# Substitutions in an antibody Fv against a two-component system response regulator

The target was a two-component system response regulator from Actinomycetes.

Target sequence: MLSPAVATRLMGQVRAPAREELSQREIEVLTLVARGGTNEDAAAKLFISEATVKTHLLHAYAKRGVNDRAAAVALALRRGLIELD

Starting Fv, numbered sequentially along each chain: VH: EVQLLESGGGLVQPGGSLRLSCAASGISLSSSSLMYWVRQAPGKGLEWIGSIESDELGNTYYADSAKGRFTISRDNSKNTLYLQMNSLRAEDTAVYYCARLYRSGDEIHALWGQGTLVTVSS VL: DIQMTQSPSSLSASVGDRVTITCQASESVSRNFLAWYQQKPGKAPKLLIYRASNLQSGVPSRFSGSGSGTDFTLTISSLQPEDFATYYCQQLDRGDEVIITFGGGTKVEIK

Backbone model:
Amino acid sequence: MLSPAVATRLMGQVRAPAREELSQREIEVLTLVARGGTNEDAAAKLFISEATVKTHLLHAYAKRGVNDRAAAVALALRRGLIELD
Amino acid sequence: EVQLLESGGGLVQPGGSLRLSCAASGISLSSSSLMYWVRQAPGKGLEWIGSIESDELGNTYYADSAKGRFTISRDNSKNTLYLQMNSLRAEDTAVYYCARLYRSGDEIHALWGQGTLVTVSS
Amino acid sequence: DIQMTQSPSSLSASVGDRVTITCQASESVSRNFLAWYQQKPGKAPKLLIYRASNLQSGVPSRFSGSGSGTDFTLTISSLQPEDFATYYCQQLDRGDEVIITFGGGTKVEIK
């Protein structure tokens, strides 16, 4: 979703805190995305706006030190933070 | 039993203020859902007033009729949703409902309170 | 903002009649966010149909919903005396903001 250039700019604009644990909502959003869901699908299931979904994704990227959707999902799966099956 | 109960309605003069409360029981307002206020003027239809998301960001959204005058908030420790209404006008006279839209399994559910009457009159 | 135009505003029908109520959106809306409510005098609205066509548990099977895009329909296949009520469609827009819009309502009177 985000290009490497865009993700690099986001990391530069946000002073990243110490790597925090993902919030419950961030885990839920990442899990839905990892299963192939769109932002619209996540918004529908979680009763939030698509804009709010994007915010949770950006917070998750910052917390994990990654700069795109695929990297965030891969890291979360590798670390056992989310599961597909 | 899962319930929403509105309170705080009453008679108020134009230009006045009221705060409505919506107490939840049997459910947690911090759980994934959409909470919102709807009003209904006597003999009229339903009008959405505003919504608040239940996640940690707590974003709020308002109808044009409410922007700048009404504020939605919640206090998760009291399991209560609020509607602060300022600069009230005669056209704000209505029964005010709080409502919760949520998912249980694959089903969508809507829970509504009984409503509280606000009358704005000289 | 999306506007929902509901037709008719009122109707009278006999027990056993098929009743059709329509709701037209000013722009395309997702079936996933289209609902129908019933409201009886002095009561809060009750959810009948969610996701345009899914019948809520405990709602009689004579109620059904259909439609997509801008046009949606609530049908009561065989009107019963307890169906005297006002019916509302509702859409939920979740793009940049969470905005809820109700139709103007349809009052169903039984002859």

All structures and effects on binding described here were computed, so they are plausible guesses and not measurements.

## Heavy S54K

Under heavy S54K, the interface was predicted to become neither stronger nor weaker. The serine, in CDR-H2, only grazed target R25. The lysine hydrogen-bonded to that residue through its backbone, a contact that made no use of the new charge. Elsewhere, heavy R103 gained a hydrogen bond to the backbone of target A44, while heavy S32 lost one to the backbone of target L46. These changes may have offset each other, and the starting design remained the parent sequence.

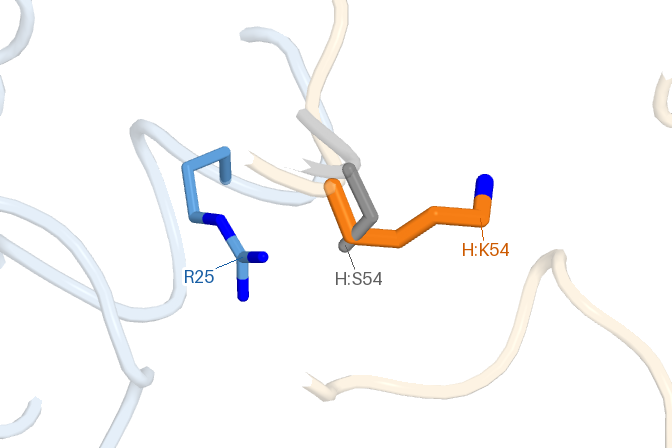
Heavy S54K beside target R25, with the old side chain in gray, the new one in orange and the target in blue. Dashes in these pictures mark polar contacts in a single prediction; the text goes by what most predictions agree on, which may be fewer bonds.

## Heavy S32P

With heavy S32P installed, the Fv was predicted to be a better binder. The serine, in CDR-H1, had hydrogen-bonded to target R25 and the backbone of target L46. Proline packed against both residues instead, and the backbone of heavy S30 picked up a hydrogen bond to target R25. The compact ring probably suited the leucine and the aliphatic stretch of the arginine, and it may also have steadied the loop. This variant became the parent sequence.

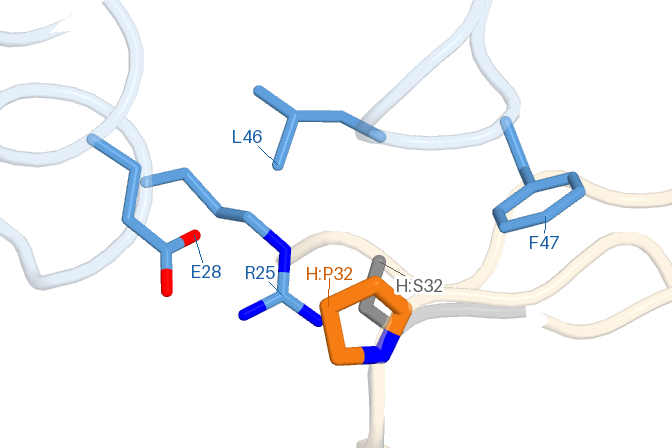
Heavy S32P with target R25, E28, L46 and F47.

## Heavy E56I

Heavy E56I produced far weaker predicted binding. The glutamate, in CDR-H2, had hydrogen-bonded to target S23 and rested against target R25, although it also lay near the like charge of target E26. The isoleucine variant could not be placed reliably on the target, so its contacts were unknown. Isoleucine has no polar group in its side chain, and the glutamate's polar interactions may have been worth more than any relief from repulsion. Heavy E56 was retained.

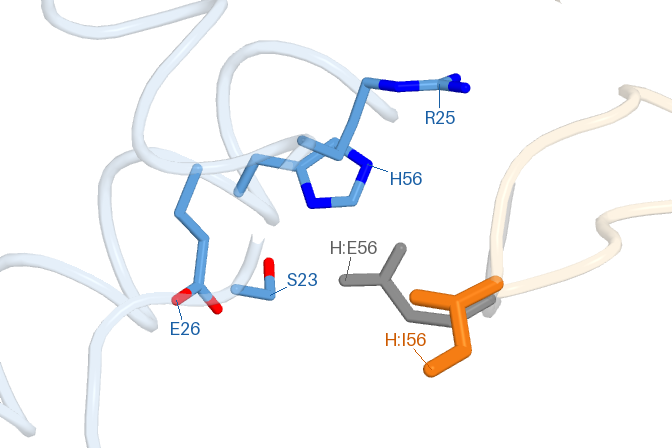
Heavy E56I with target S23, R25, E26 and H56.

## Heavy R103L

Under heavy R103L, the modelled interface stayed about as strong as before. Leucine lay against target K45 and F47, just as this CDR-H3 arginine had. Target F47 also exchanged one partner for another, gaining heavy L34 and losing heavy I108. The arginine seemed to serve mainly as a packing surface, which leucine could supply without a charge. The parent sequence was unchanged.

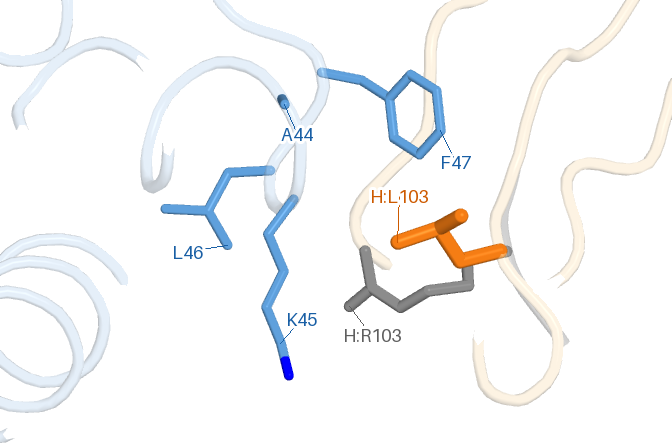
Heavy R103L with target A44, K45, L46 and F47.

## Heavy R103N

With heavy R103N in place, the Fv was predicted to be an equivalent binder. Asparagine kept the contact with target F47 and replaced the arginine's packing against target K45 with a hydrogen bond to that residue's backbone. Heavy L34 again took over from heavy I108 against target F47. A shorter, polar side chain apparently served equally well, and the substitution was not carried forward.

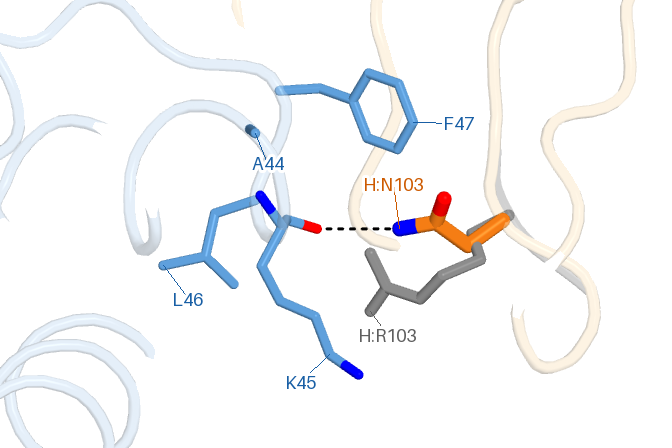
Heavy R103N with target A44, K45, L46 and F47.

## Heavy R103S

Heavy R103S left predicted binding essentially unaltered. Serine still touched target F47 but gave up the arginine's contact with target K45. Together with the leucine and asparagine variants, this suggested that neither charge nor length mattered much here, and that the contact with target K45 was dispensable. Arginine stayed in the parent sequence.

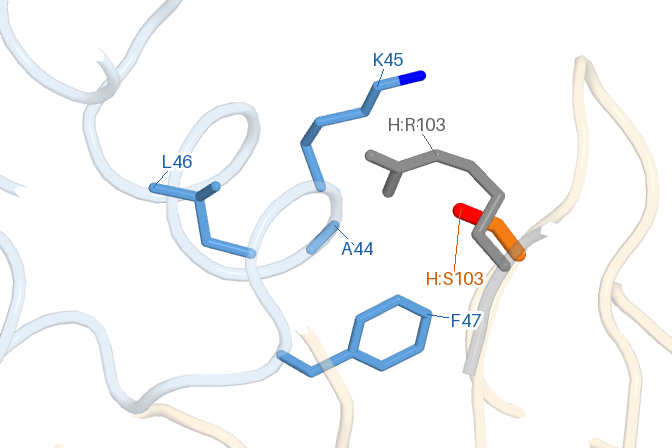
Heavy R103S with target A44, K45, L46 and F47.

## Heavy N59R

Under heavy N59R, the computed interface became neither stronger nor weaker. The CDR-H2 asparagine had hydrogen-bonded to target T52, and the longer arginine bonded to both target T52 and T55. The added bond brought no evident benefit, perhaps because ordering a flexible, charged side chain and removing its water carried a similar cost. The substitution was not kept.

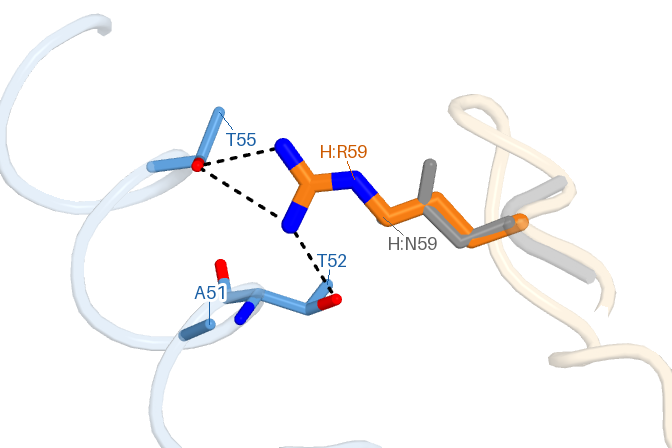
Heavy N59R with target A51, T52 and T55.

## Heavy S54T

With heavy S54T installed, the Fv was expected to bind about as well as the parent sequence. Threonine, like serine, made only glancing contact with target R25, although nearby heavy E56 gained packing against target H56. The extra methyl group appeared to find little to rest against, and serine was retained.

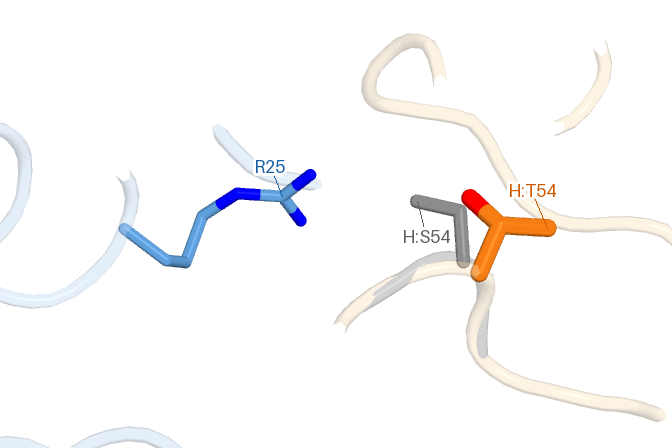
Heavy S54T beside target R25.

## Heavy N59D

What heavy N59D produced was far weaker predicted binding. The asparagine had hydrogen-bonded to target T52, whereas the aspartate variant gave no dependable bound structure from which to read contacts. Asparagine and the tolerated arginine can both donate side-chain hydrogen bonds, which aspartate normally cannot. A negative charge may also have been unwelcome near heavy E53, another partner of target T52. Both explanations were inferences, and heavy N59 stayed.

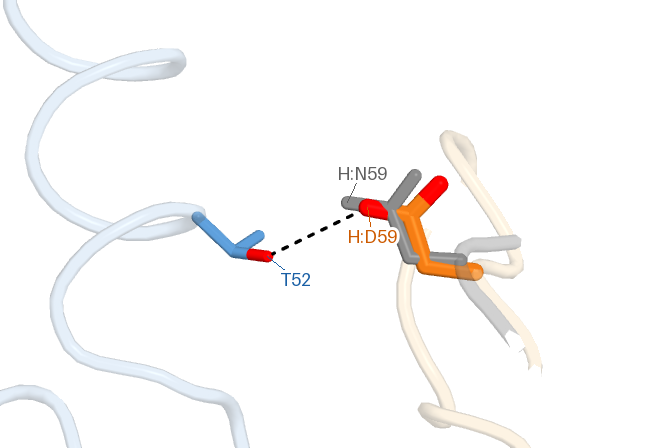
Heavy N59D beside target T52.

## Heavy P32F

Under heavy P32F, the interface was predicted to weaken. Phenylalanine kept the proline's contacts with target R25 and L46 and also reached target E28, so the contacts alone did not explain the loss. Since proline outperformed both serine and phenylalanine, its advantage may have lain in its compact shape or its restraint of the backbone. Proline remained in the parent sequence.

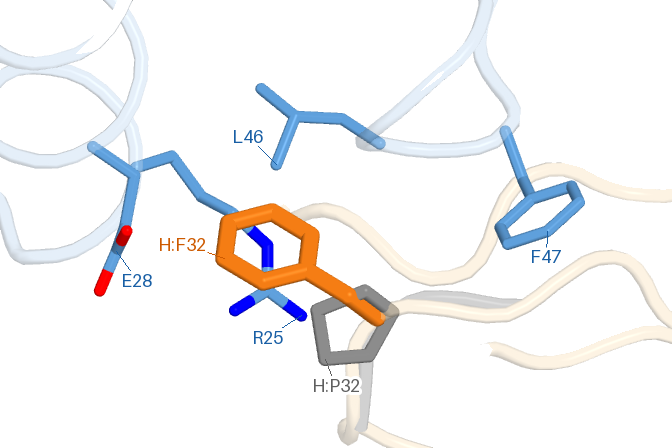
Heavy P32F with target R25, E28, L46 and F47.

## Heavy L101T

With heavy L101T in place, the Fv was modelled as a comparable binder. The CDR-H3 leucine had packed against target F47, which the smaller threonine scarcely reached. Heavy L34 came into contact with that phenylalanine and may have made up the difference. The substitution was not adopted.

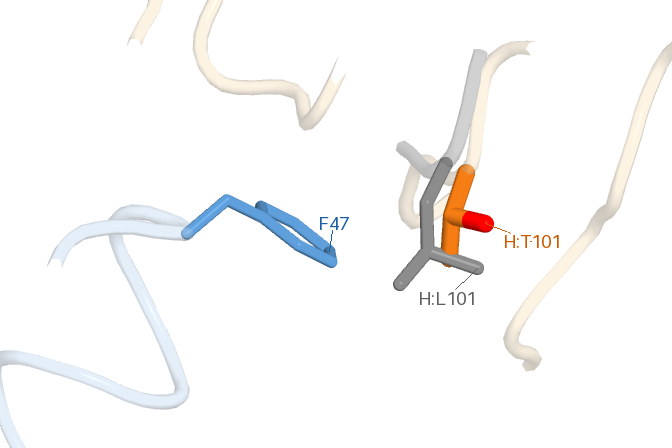
Heavy L101T beside target F47.

## Light R94L

Light R94L produced tighter predicted binding. The CDR-L3 arginine had hydrogen-bonded to the backbones of target A43 and A44 and packed against target A44 and F47. Leucine settled against target A43 instead, and the main-chain hydrogen bond between this position and target E50 survived. The gain came despite lost hydrogen bonds, which suggested that this largely nonpolar patch suited a hydrophobic side chain better than a partly buried charge. The variant became the parent sequence, now carrying heavy S32P + light R94L.

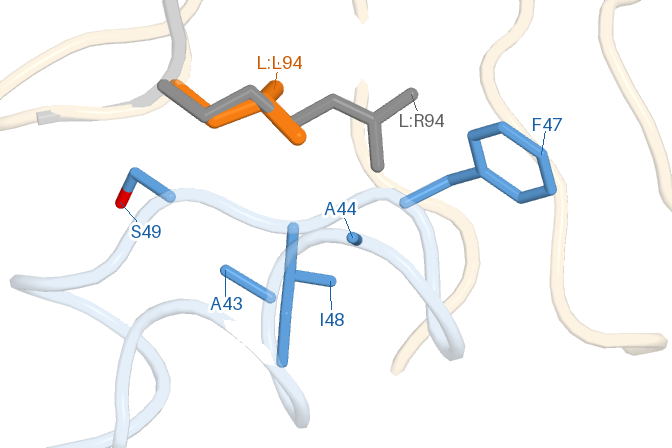
Light R94L with target A43, A44, F47, I48 and S49.

## Heavy L57P

Under heavy L57P, the modelled interface became weaker. The CDR-H2 leucine had rested on target T55 and H56, whereas proline made no consistent contact with the target. Neighbouring heavy E56 lost its hydrogen bond to target S23 and moved away from target E26, and heavy R103 lost contact with target F47. Heavy D55 did gain a salt bridge with target R25. Proline probably both removed useful packing and reshaped the loop, and leucine was kept.

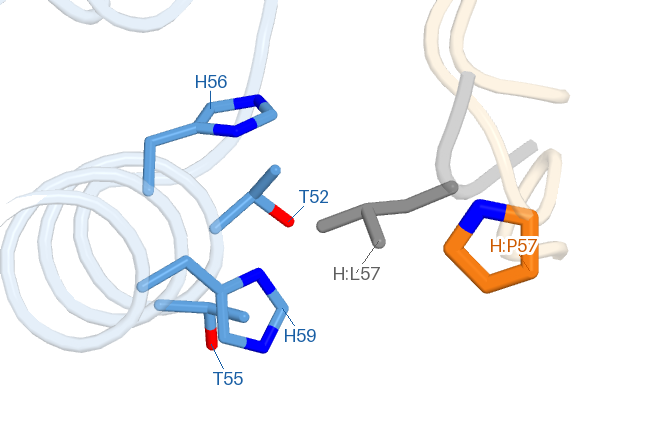
Heavy L57P with target T52, T55, H56 and H59.

## Light S30W

With light S30W installed, the Fv was predicted to be a superior binder. The CDR-L1 serine had only brushed target E40. Tryptophan spread across target E40, A43, A44 and E50 and hydrogen-bonded to the last of these. Next to it, light R31 gained packing against target E40 and salt bridges with target E40 and D41.

An indole offers a broad nonpolar face and a hydrogen-bond donor, a plausible match for alanines flanked by acidic residues. The gain may have come from the ring itself, the neighbouring salt bridges or both. This variant became the parent sequence.

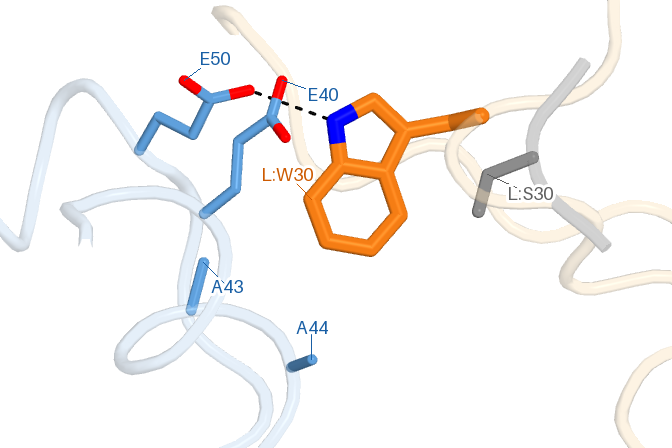
Light S30W with target E40, A43, A44 and E50.

## Light L94E

What light L94E produced was weaker predicted binding. In the parent sequence, the leucine by now touched both target A43 and F47 and still made its main-chain hydrogen bond with target E50. Glutamate preserved all of these contacts. Around it, light W30 lost packing against target E50 and light F33 against target A44, while heavy L34 gained contact with target F47 and light V98 with target I48.

Leucine had now outperformed side chains of both charges, consistent with a cost for placing charge on this patch. Repulsion from target E50 may have added to that cost for glutamate. Leucine was retained.

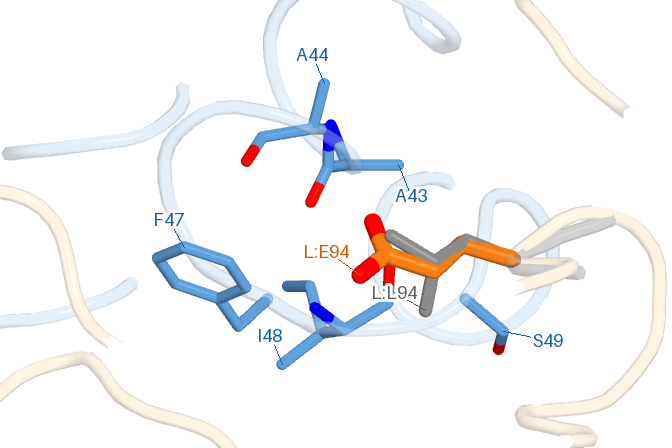
Light L94E with target A43, A44, F47, I48 and S49.

## Heavy S54T in the updated parent sequence

Under heavy S54T, the predicted interface again became neither stronger nor weaker. In this background the serine hydrogen-bonded to target R25, which threonine only skimmed. Elsewhere, light R31 gained a hydrogen bond to the backbone of target E40. As with the earlier lysine and threonine variants, little seemed to depend on this side chain, and serine stayed.

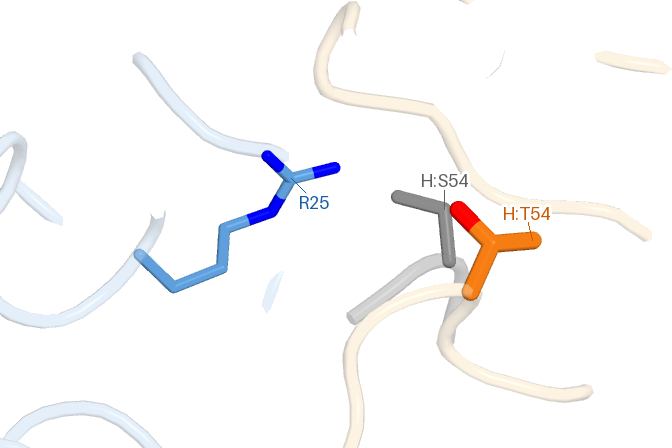
Heavy S54T beside target R25.

## The resulting design

The best design overall carried heavy S32P + light S30W + light R94L. It was predicted to bind far better than the starting Fv, and its interface was modelled with moderate confidence.

Final sequence: VH: EVQLLESGGGLVQPGGSLRLSCAASGISLSSPSLMYWVRQAPGKGLEWIGSIESDELGNTYYADSAKGRFTISRDNSKNTLYLQMNSLRAEDTAVYYCARLYRSGDEIHALWGQGTLVTVSS VL: DIQMTQSPSSLSASVGDRVTITCQASESVWRNFLAWYQQKPGKAPKLLIYRASNLQSGVPSRFSGSGSGTDFTLTISSLQPEDFATYYCQQLDLGDEVIITFGGGTKVEIK

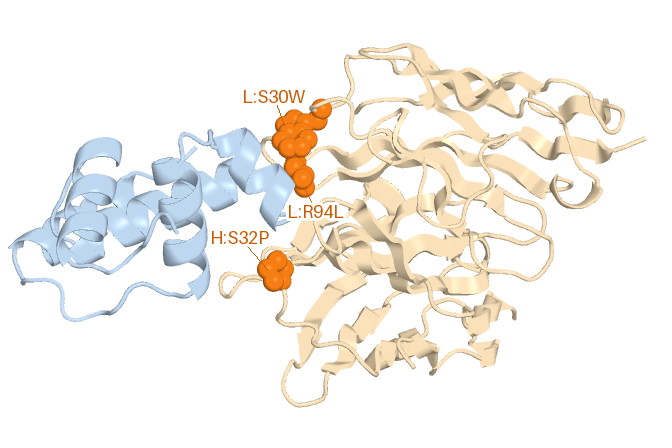
The whole final complex, with the target in pale blue, the Fv in pale orange and the side chains that differ from the start as orange spheres.

## What the predictions favored

On the light chain, the predictions favored hydrophobic cover for the patch around target A43 and A44. This meant a large aromatic residue with a hydrogen-bond donor at light 30 and an uncharged, aliphatic one at light 94. Light R31 supplied a positive partner for target E40 and D41, while the main chain of light L94 and G95 bonded to that of target E50 and A51.

On the heavy chain, they favored a compact proline at heavy 32 against target R25 and L46. CDR-H2 was best left with glutamate at heavy 56 near target S23, leucine at heavy 57 against target T55 and H56, and a hydrogen-bond donor, asparagine or arginine, at heavy 59 for target T52. Heavy E53 and D55 also hydrogen-bonded to the target but were never varied. Heavy 54, 101 and 103 tolerated every substitution tried, the last two perhaps because several side chains shared the packing around target F47.

The predictions argued against either charge at light 94, phenylalanine at heavy 32 and proline at heavy 57, and most strongly against isoleucine at heavy 56 and aspartate at heavy 59.